# Minibinder design against Kribbella solani carboxymethylenebutenolidase

The target is carboxymethylenebutenolidase from Kribbella solani: MGVTVTVGQQDAYLARVGRAGMLLLPMITGIGEQVREWADELAGEGITALVWDPFKGRSADNATREELSGMLREMDDDTALAEQQELLDYLVDELGCSKVGVIGWCLGGRFAFLLAARDQRVSNVVAFHPTVPSQLPAHHTYDAIAEAAGITAPVLVSYPGADAAVPNADFETLQTVLQARTVGATFTQYFPGADHGFSDKSRHGKDVNADAYRLAWPQALAFMKSTVA

The starting minibinder is: MRSFTVEVNGKTITVTLDDDDPDDSEVEIEVGGKTYPAAAYRVDDDDPDDVDVEYPYIPELTAEELFAAVRAAFREARR

A model of the two together, with the target as the first chain:
Amino acid sequence: MGVTVTVGQQDAYLARVGRAGMLLLPMITGIGEQVREWADELAGEGITALVWDPFKGRSADNATREELSGMLREMDDDTALAEQQELLDYLVDELGCSKVGVIGWCLGGRFAFLLAARDQRVSNVVAFHPTVPSQLPAHHTYDAIAEAAGITAPVLVSYPGADAAVPNADFETLQTVLQARTVGATFTQYFPGADHGFSDKSRHGKDVNADAYRLAWPQALAFMKSTVA
Amino acid sequence: MRSFTVEVNGKTITVTLDDDDPDDSEVEIEVGGKTYPAAAYRVDDDDPDDVDVEYPYIPELTAEELFAAVRAAFREARR
């Protein structure tokens, strides 16, 4: 079971066990129950897990989806990326992790690409249903699809085929960009009929999402273990 | 398929529900003559007004306006 730590002026959730590290970039639920469970599961597999707090103490535990969606629409990419890089510094410099990677869901999947393109310490990227529209919303400063070309780490992307937030054509473009890289493996999971956020356990009452997650997560976990340990 | 038109802050928003499950719905949002795909979900069975919406960027709407319109459509669909 992890603990809250303070890193500079931000709090984060830490489950510390060893010298393999992963930075976790949550979906709209922030540091809620499920991302803490994911962090604890990674620690049970020997991977130190550190969870970024996108909403400064707000989460599904204490805020409505409407409130969190509003905070997301006001989020500044440069501020978020600086916070995430500070957490990578903490994993490497303070905790002594020898390799670090990044995993993100939804909005966190988008940031995983942006972060990995900017910080060469990132040894893997895992992105579940990343929110990477090619038509950039006003709050998106950077084009994560375009920047994915600069990622040299191995990448695993899990694509839902029925994503209401990201057209399938944009996922196809992302896949093309990733496969054009001259270094770094590309691992692809594609689940026809799965919704955006299929990894969210609250959506597992719908079989197509639960079935996708049951296949996707064990392989993502194996990918992380092989690329960061 | 059922359509519900709502006025929010002087904006006319039409929400079209494209399934029979009132707790999980593929929806269409029409505003300013444009149509956007979305998906809407009930977050908590004990709070029918706590909904979640997955949607692309809709420049004509704030998050508050969108959630108000979807919430209203869910309420009307249950009558």

All structures and binding effects here are model predictions, and experiments might show something different.

## Strands and loop facing the target's arginines

The first mutant of the starting design, which serves as the current lead, is Y55→Q. This binder loop tyrosine hydrogen-bonds to target S69 and lies against target R73. Predicted affinity decreases, and the model cannot settle on a bound position. Glutamine can still hydrogen-bond, so the loss may come from removing the flat ring beside the arginine.

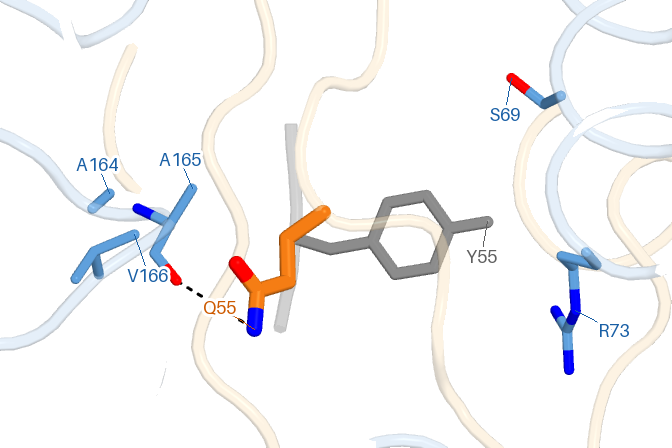
Y55→Q is shown near target S69, R73 and A164 to V166, with the old side chain in gray, the new one in orange and target residues in blue. These views use one predicted model apiece and draw its polar contacts as dashes; the discussion ignores those that don't recur across predictions.

Next comes D52→Q/Y57→W/R71→Q. On the binder's fifth strand, D52 forms salt bridges with target R65 and R203. Binder loop residue Y57 rests on target P137 and A138, and R71, in the binder's helix, pairs with target E66. The mutant ranks far lower and has no reliable docking. Neutralizing charged partners is a plausible cause, though the larger ring at 57 could also contribute.

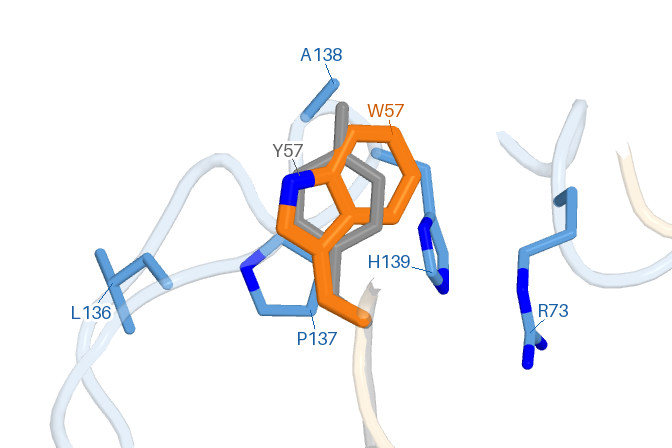
Y57→W is overlaid on the current lead's pose, beside target R73 and L136 to H139.

D52→H/E54→R/Y57→D changes D52 and Y57 again, along with strand residue E54, which leans on target H196 and forms a salt bridge with target R203. The modelled interaction gets much weaker, leaving the binder's placement uncertain. Removing both acids and putting a positive charge near R203 probably turns attraction into repulsion, but the simultaneous loss of the Y57 ring prevents a firm assignment.

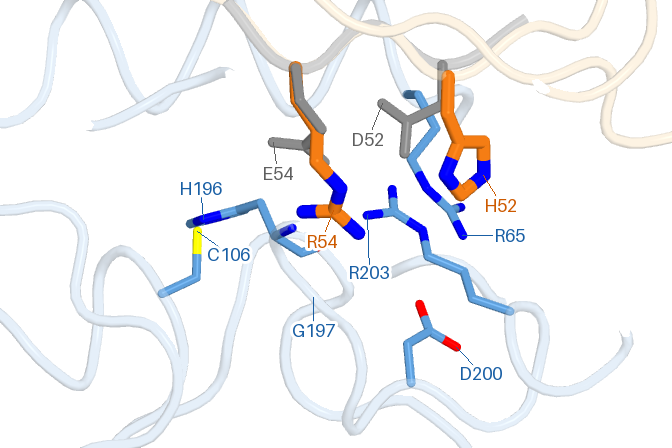
D52→H and E54→R are superimposed on the current lead's pose, with target R65, H196, D200 and R203 among the residues drawn.

## Helix and strands around target R65 and R203

F67→N alters a single residue of the binder's helix, a phenylalanine lying across target R65, E66 and S69. The predicted effect is strongly negative, and no dependable complex emerges. These target residues are polar, but their side-chain carbons offer a surface for a ring to cover, which a small amide likely cannot do.

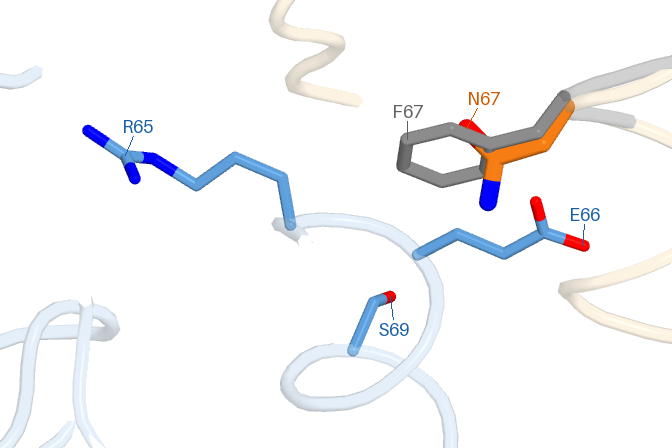
F67→N is placed on the current lead's pose next to target R65, E66 and S69.

In Y41→V/E54→I/L66→F, the binder exchanges a fourth-strand tyrosine that rests against target R203, the glutamate paired with that same arginine, and a helix leucine with no lasting target contact. Predicted affinity decreases sharply, and the binding arrangement is unresolved. R203 would lose an aromatic neighbor and a countercharge together, while the added bulk at binder position 66 might separately disturb the fold.

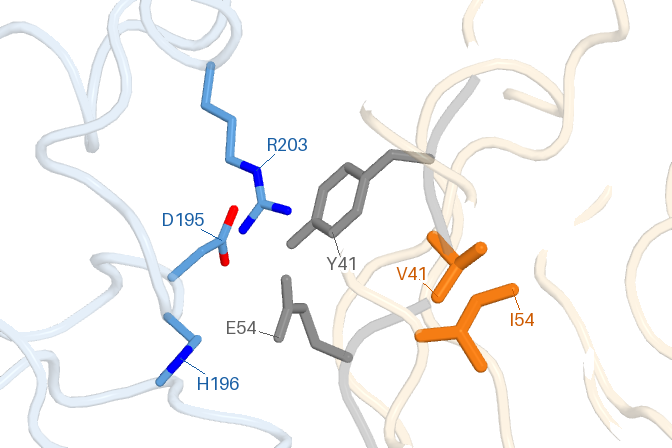
E54→I and Y41→V are overlaid on the current lead's pose near target D195, H196 and R203.

F67→V puts a small hydrophobic residue in place of the ring that spans target R65, E66 and S69. This mutant ranks much worse, with no trustworthy placement on the target. Hydrophobicity alone appears insufficient: valine has less reach than phenylalanine, and its branching near the backbone suits a helix poorly.

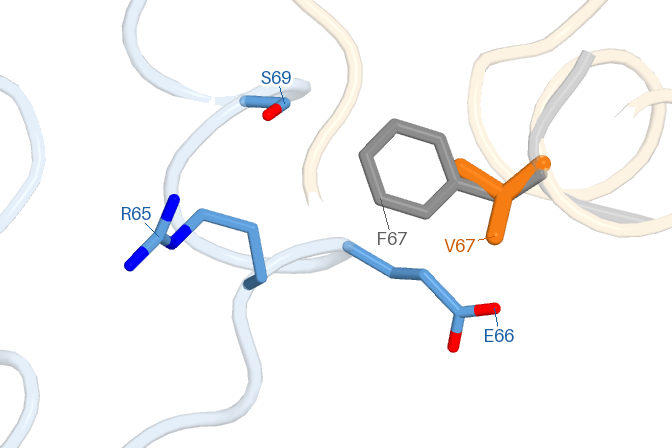
F67→V is drawn with target R65, E66 and S69.

Y41→P/D52→E/E54→R changes the binder's tyrosine and acids that surround target R203, including the aspartate shared with target R65. The modelled interaction becomes far weaker and its geometry is uncertain. Proline tends to disrupt a strand, and arginine at 54 would face a like charge. With those changes present, the result says little about whether glutamate could serve at 52.

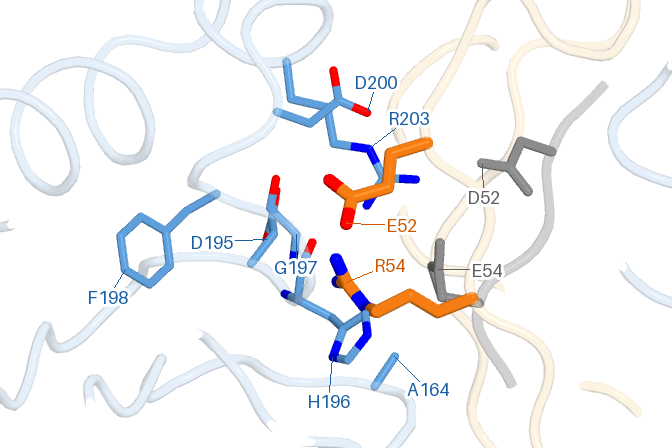
E54→R and D52→E are superimposed on the current lead's pose, near target D195 to F198, D200 and R203.

With F67→D, an acid replaces the binder's ring over target R65, E66 and S69. Predicted affinity falls steeply, and the model finds no convincing way to dock the mutant. Aspartate might attract R65, but it would also sit near E66. Since asparagine and valine fare badly too, the likeliest common cause is the loss of a broad side chain.

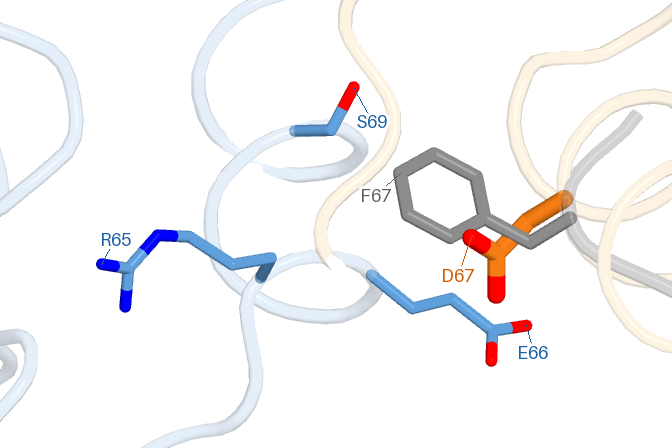
F67→D is laid over the current lead's pose alongside target R65, E66 and S69.

A63→L enlarges a binder helix residue that contacts target S69. The mutant ranks higher and becomes the current lead. Leucine keeps that contact, while binder D50 now meets target T64 and hydrogen-bonds to the backbone of target R65. Binder E64 is no longer close to the similarly charged target E66, and binder F67 loses its contact with R65. The larger side chain seems to reseat the binder, adding a hydrogen bond and easing a repulsion.

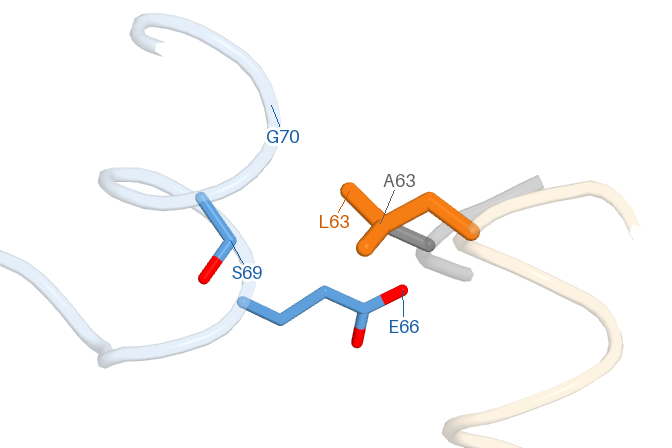
A63→L is shown beside target E66, S69 and G70.

## Loops near target A164 and T64

D23→T/E26→Y/Y55→S combines two binder positions that make no consistent target contact, one in a loop and one on the third strand, with Y55, which in the current lead lies against target R73 and hydrogen-bonds to it. Predicted affinity increases, and all three substitutions are carried forward.

Binder S55 only grazes target A164 and A165, and T23 and Y26 make no consistent contact, so the contacts do not explain the gain. The tyrosine at 55 is evidently dispensable in this background, although the earlier glutamine result warns against treating the position as freely variable.

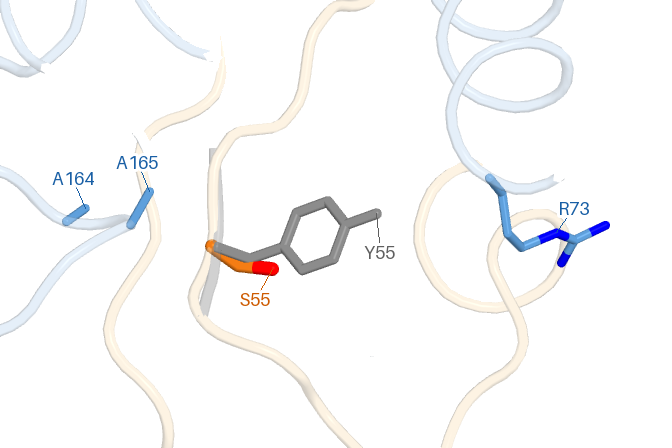
Y55→S is drawn with target R73, A164 and A165.

V27→L/V43→A/P56→L follows. Binder V27 is a strand residue without regular target contact, loop residue V43 sits against target R65, and P56 brushes target A164 and A165. The predicted effect is heavily negative, with no well-defined complex. Leucine at 56 could crowd the target or loosen a loop that proline holds in shape, but this mutant alone cannot separate the substitutions.

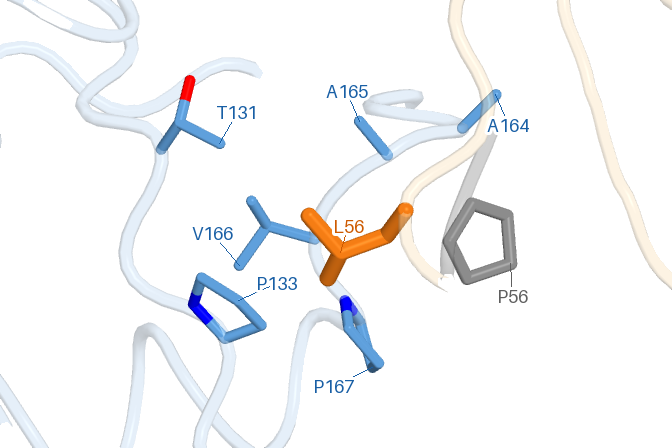
P56→L is overlaid on the current lead's pose near target T131, P133 and A164 to P167.

D50→W replaces the binder loop aspartate that touches target T64 and hydrogen-bonds to the backbone of target R65. The modelled interaction gets much weaker, and the docking becomes unreliable. A short carboxylate is well suited to accepting a hydrogen bond from a backbone amide. Tryptophan cannot play that role and is probably too bulky for such a close approach.

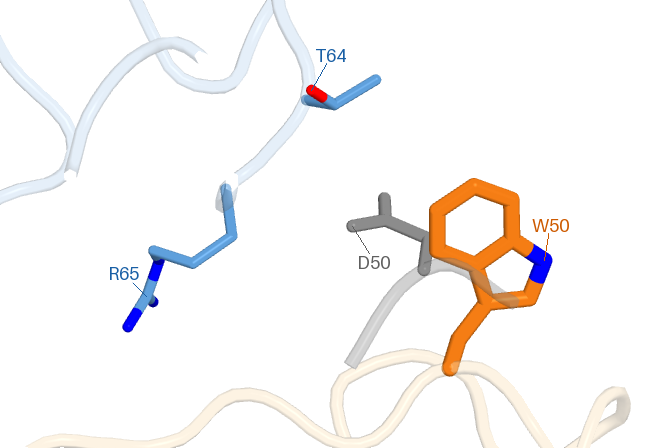
D50→W is shown next to target T64 and R65.

## Contacts along the target's R65 to R73 helix

R71→H changes the binder helix arginine that forms a salt bridge with target E66. The mutant ranks lower than the current lead. Histidine makes only marginal contact with E66, and the salt bridge is gone. Being shorter and mostly uncharged at neutral pH, it likely lacks both the reach and the charge that this glutamate favors.

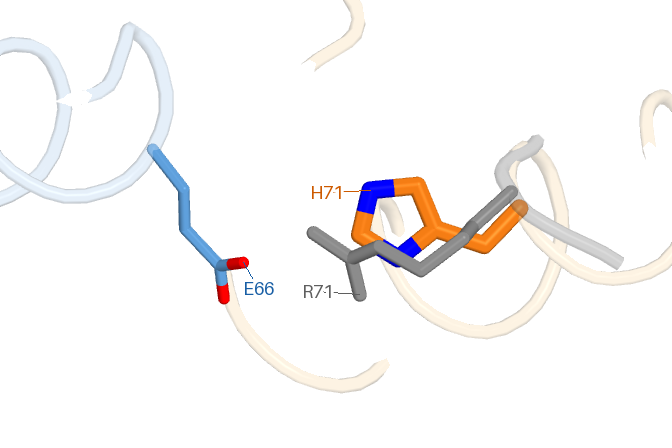
R71→H is drawn with target E66.

V43→Q/D50→T/D52→W alters the binder all around target R65: V43 lies against it, D50 bonds to its backbone, and D52 pairs with both it and target R203. Predicted affinity decreases greatly, and no bound orientation is credible. Losing both carboxylates while adding a large ring would plausibly break up this polar network, though the share of each substitution is unknown.

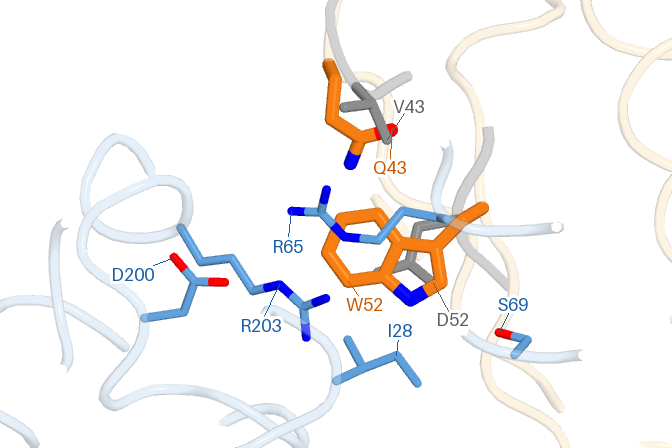
D52→W and V43→Q are superimposed on the current lead's pose, with target I28, R65, S69, D200 and R203.

In A38→V/Y57→M/L63→M, the binder's strand residue A38 starts out just skimming target A164, Y57 rests on target P137, and L63 now contacts target S69 and R73. The result ranks far worse, and the model cannot place it with confidence. Flexible methionines may fit less snugly than the ring and branched chain they replace, or valine may crowd A164.

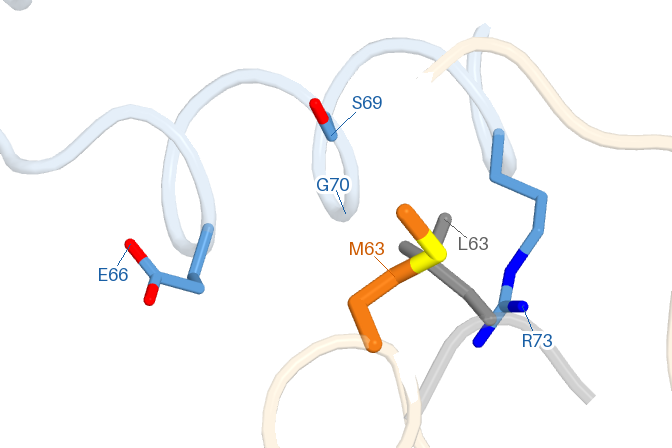
L63→M is shown with target E66, S69, G70 and R73.

S25→L/V27→L/V43→A changes two third-strand binder residues that have no persistent target contact and trims the valine beside target R65. The modelled interaction gets much stronger, and this mutant becomes the current lead. Binder A43 still touches R65, and neither leucine settles against the target. Between the leucines, however, binder Y26 now lies against target D195 and hydrogen-bonds to target D195 and K206.

The substitutions may reposition the strand so that the tyrosine introduced earlier can reach these partners. V27→L and V43→A also appear in the much lower-ranked mutant containing P56→L. That comparison suggests that P56→L is harmful, that S25→L is helpful, or both.

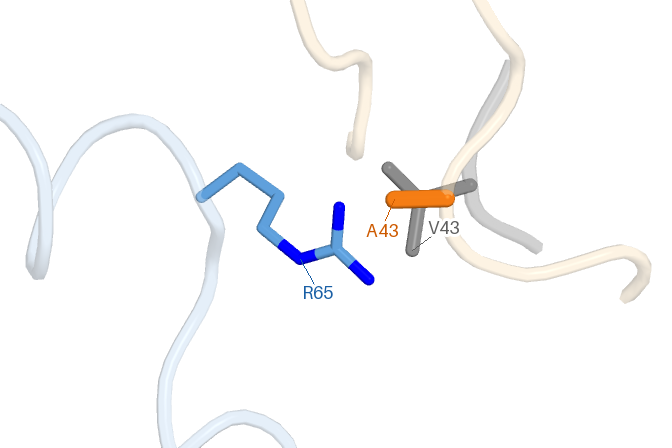
V43→A is drawn beside target R65.

## The interface as a whole

The best design carries D23→T/S25→L/E26→Y/V27→L/V43→A/Y55→S/A63→L. It ranks far higher than the starting design, and its interface is predicted with confidence.

Its sequence is: MRSFTVEVNGKTITVTLDDDDPTDLYLEIEVGGKTYPAAAYRADDDDPDDVDVESPYIPELTLEELFAAVRAAFREARR

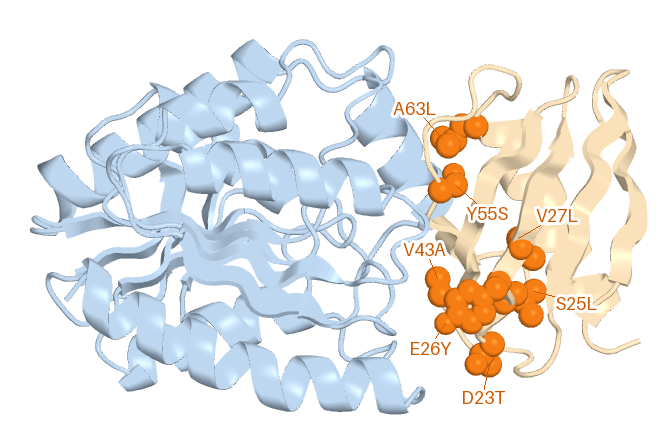
The final complex is shown with the target in pale blue, the binder in pale orange and side chains that differ from the start as orange spheres.

Against the target's helix, the predictions favor a broad aromatic side chain at binder position 67, covering R65, E66 and S69. They prefer leucine to alanine at 63, beside target S69, and a long, positive side chain at 71 to pair with target E66. Binder D50 supplies a small hydrogen-bond acceptor for the backbone of target R65. Single substitutions support each of these preferences.

The predictions also favor keeping binder D52 and E54 as acidic partners in the target's R65 and R203 region, Y41 against target R203, and Y57 against target R73 and P137. This evidence is less direct, because those positions change only in combination. Binder Y26 extends the modelled interface to target D195 and K206, with leucines flanking it, and alanine is enough at 43 in this setting.

The changes to avoid, as far as the models show, are small side chains at binder position 67, tryptophan at 50, histidine at 71, and combinations that remove or reverse the negative charges facing the target's arginines. Binder P56 is safest left in place.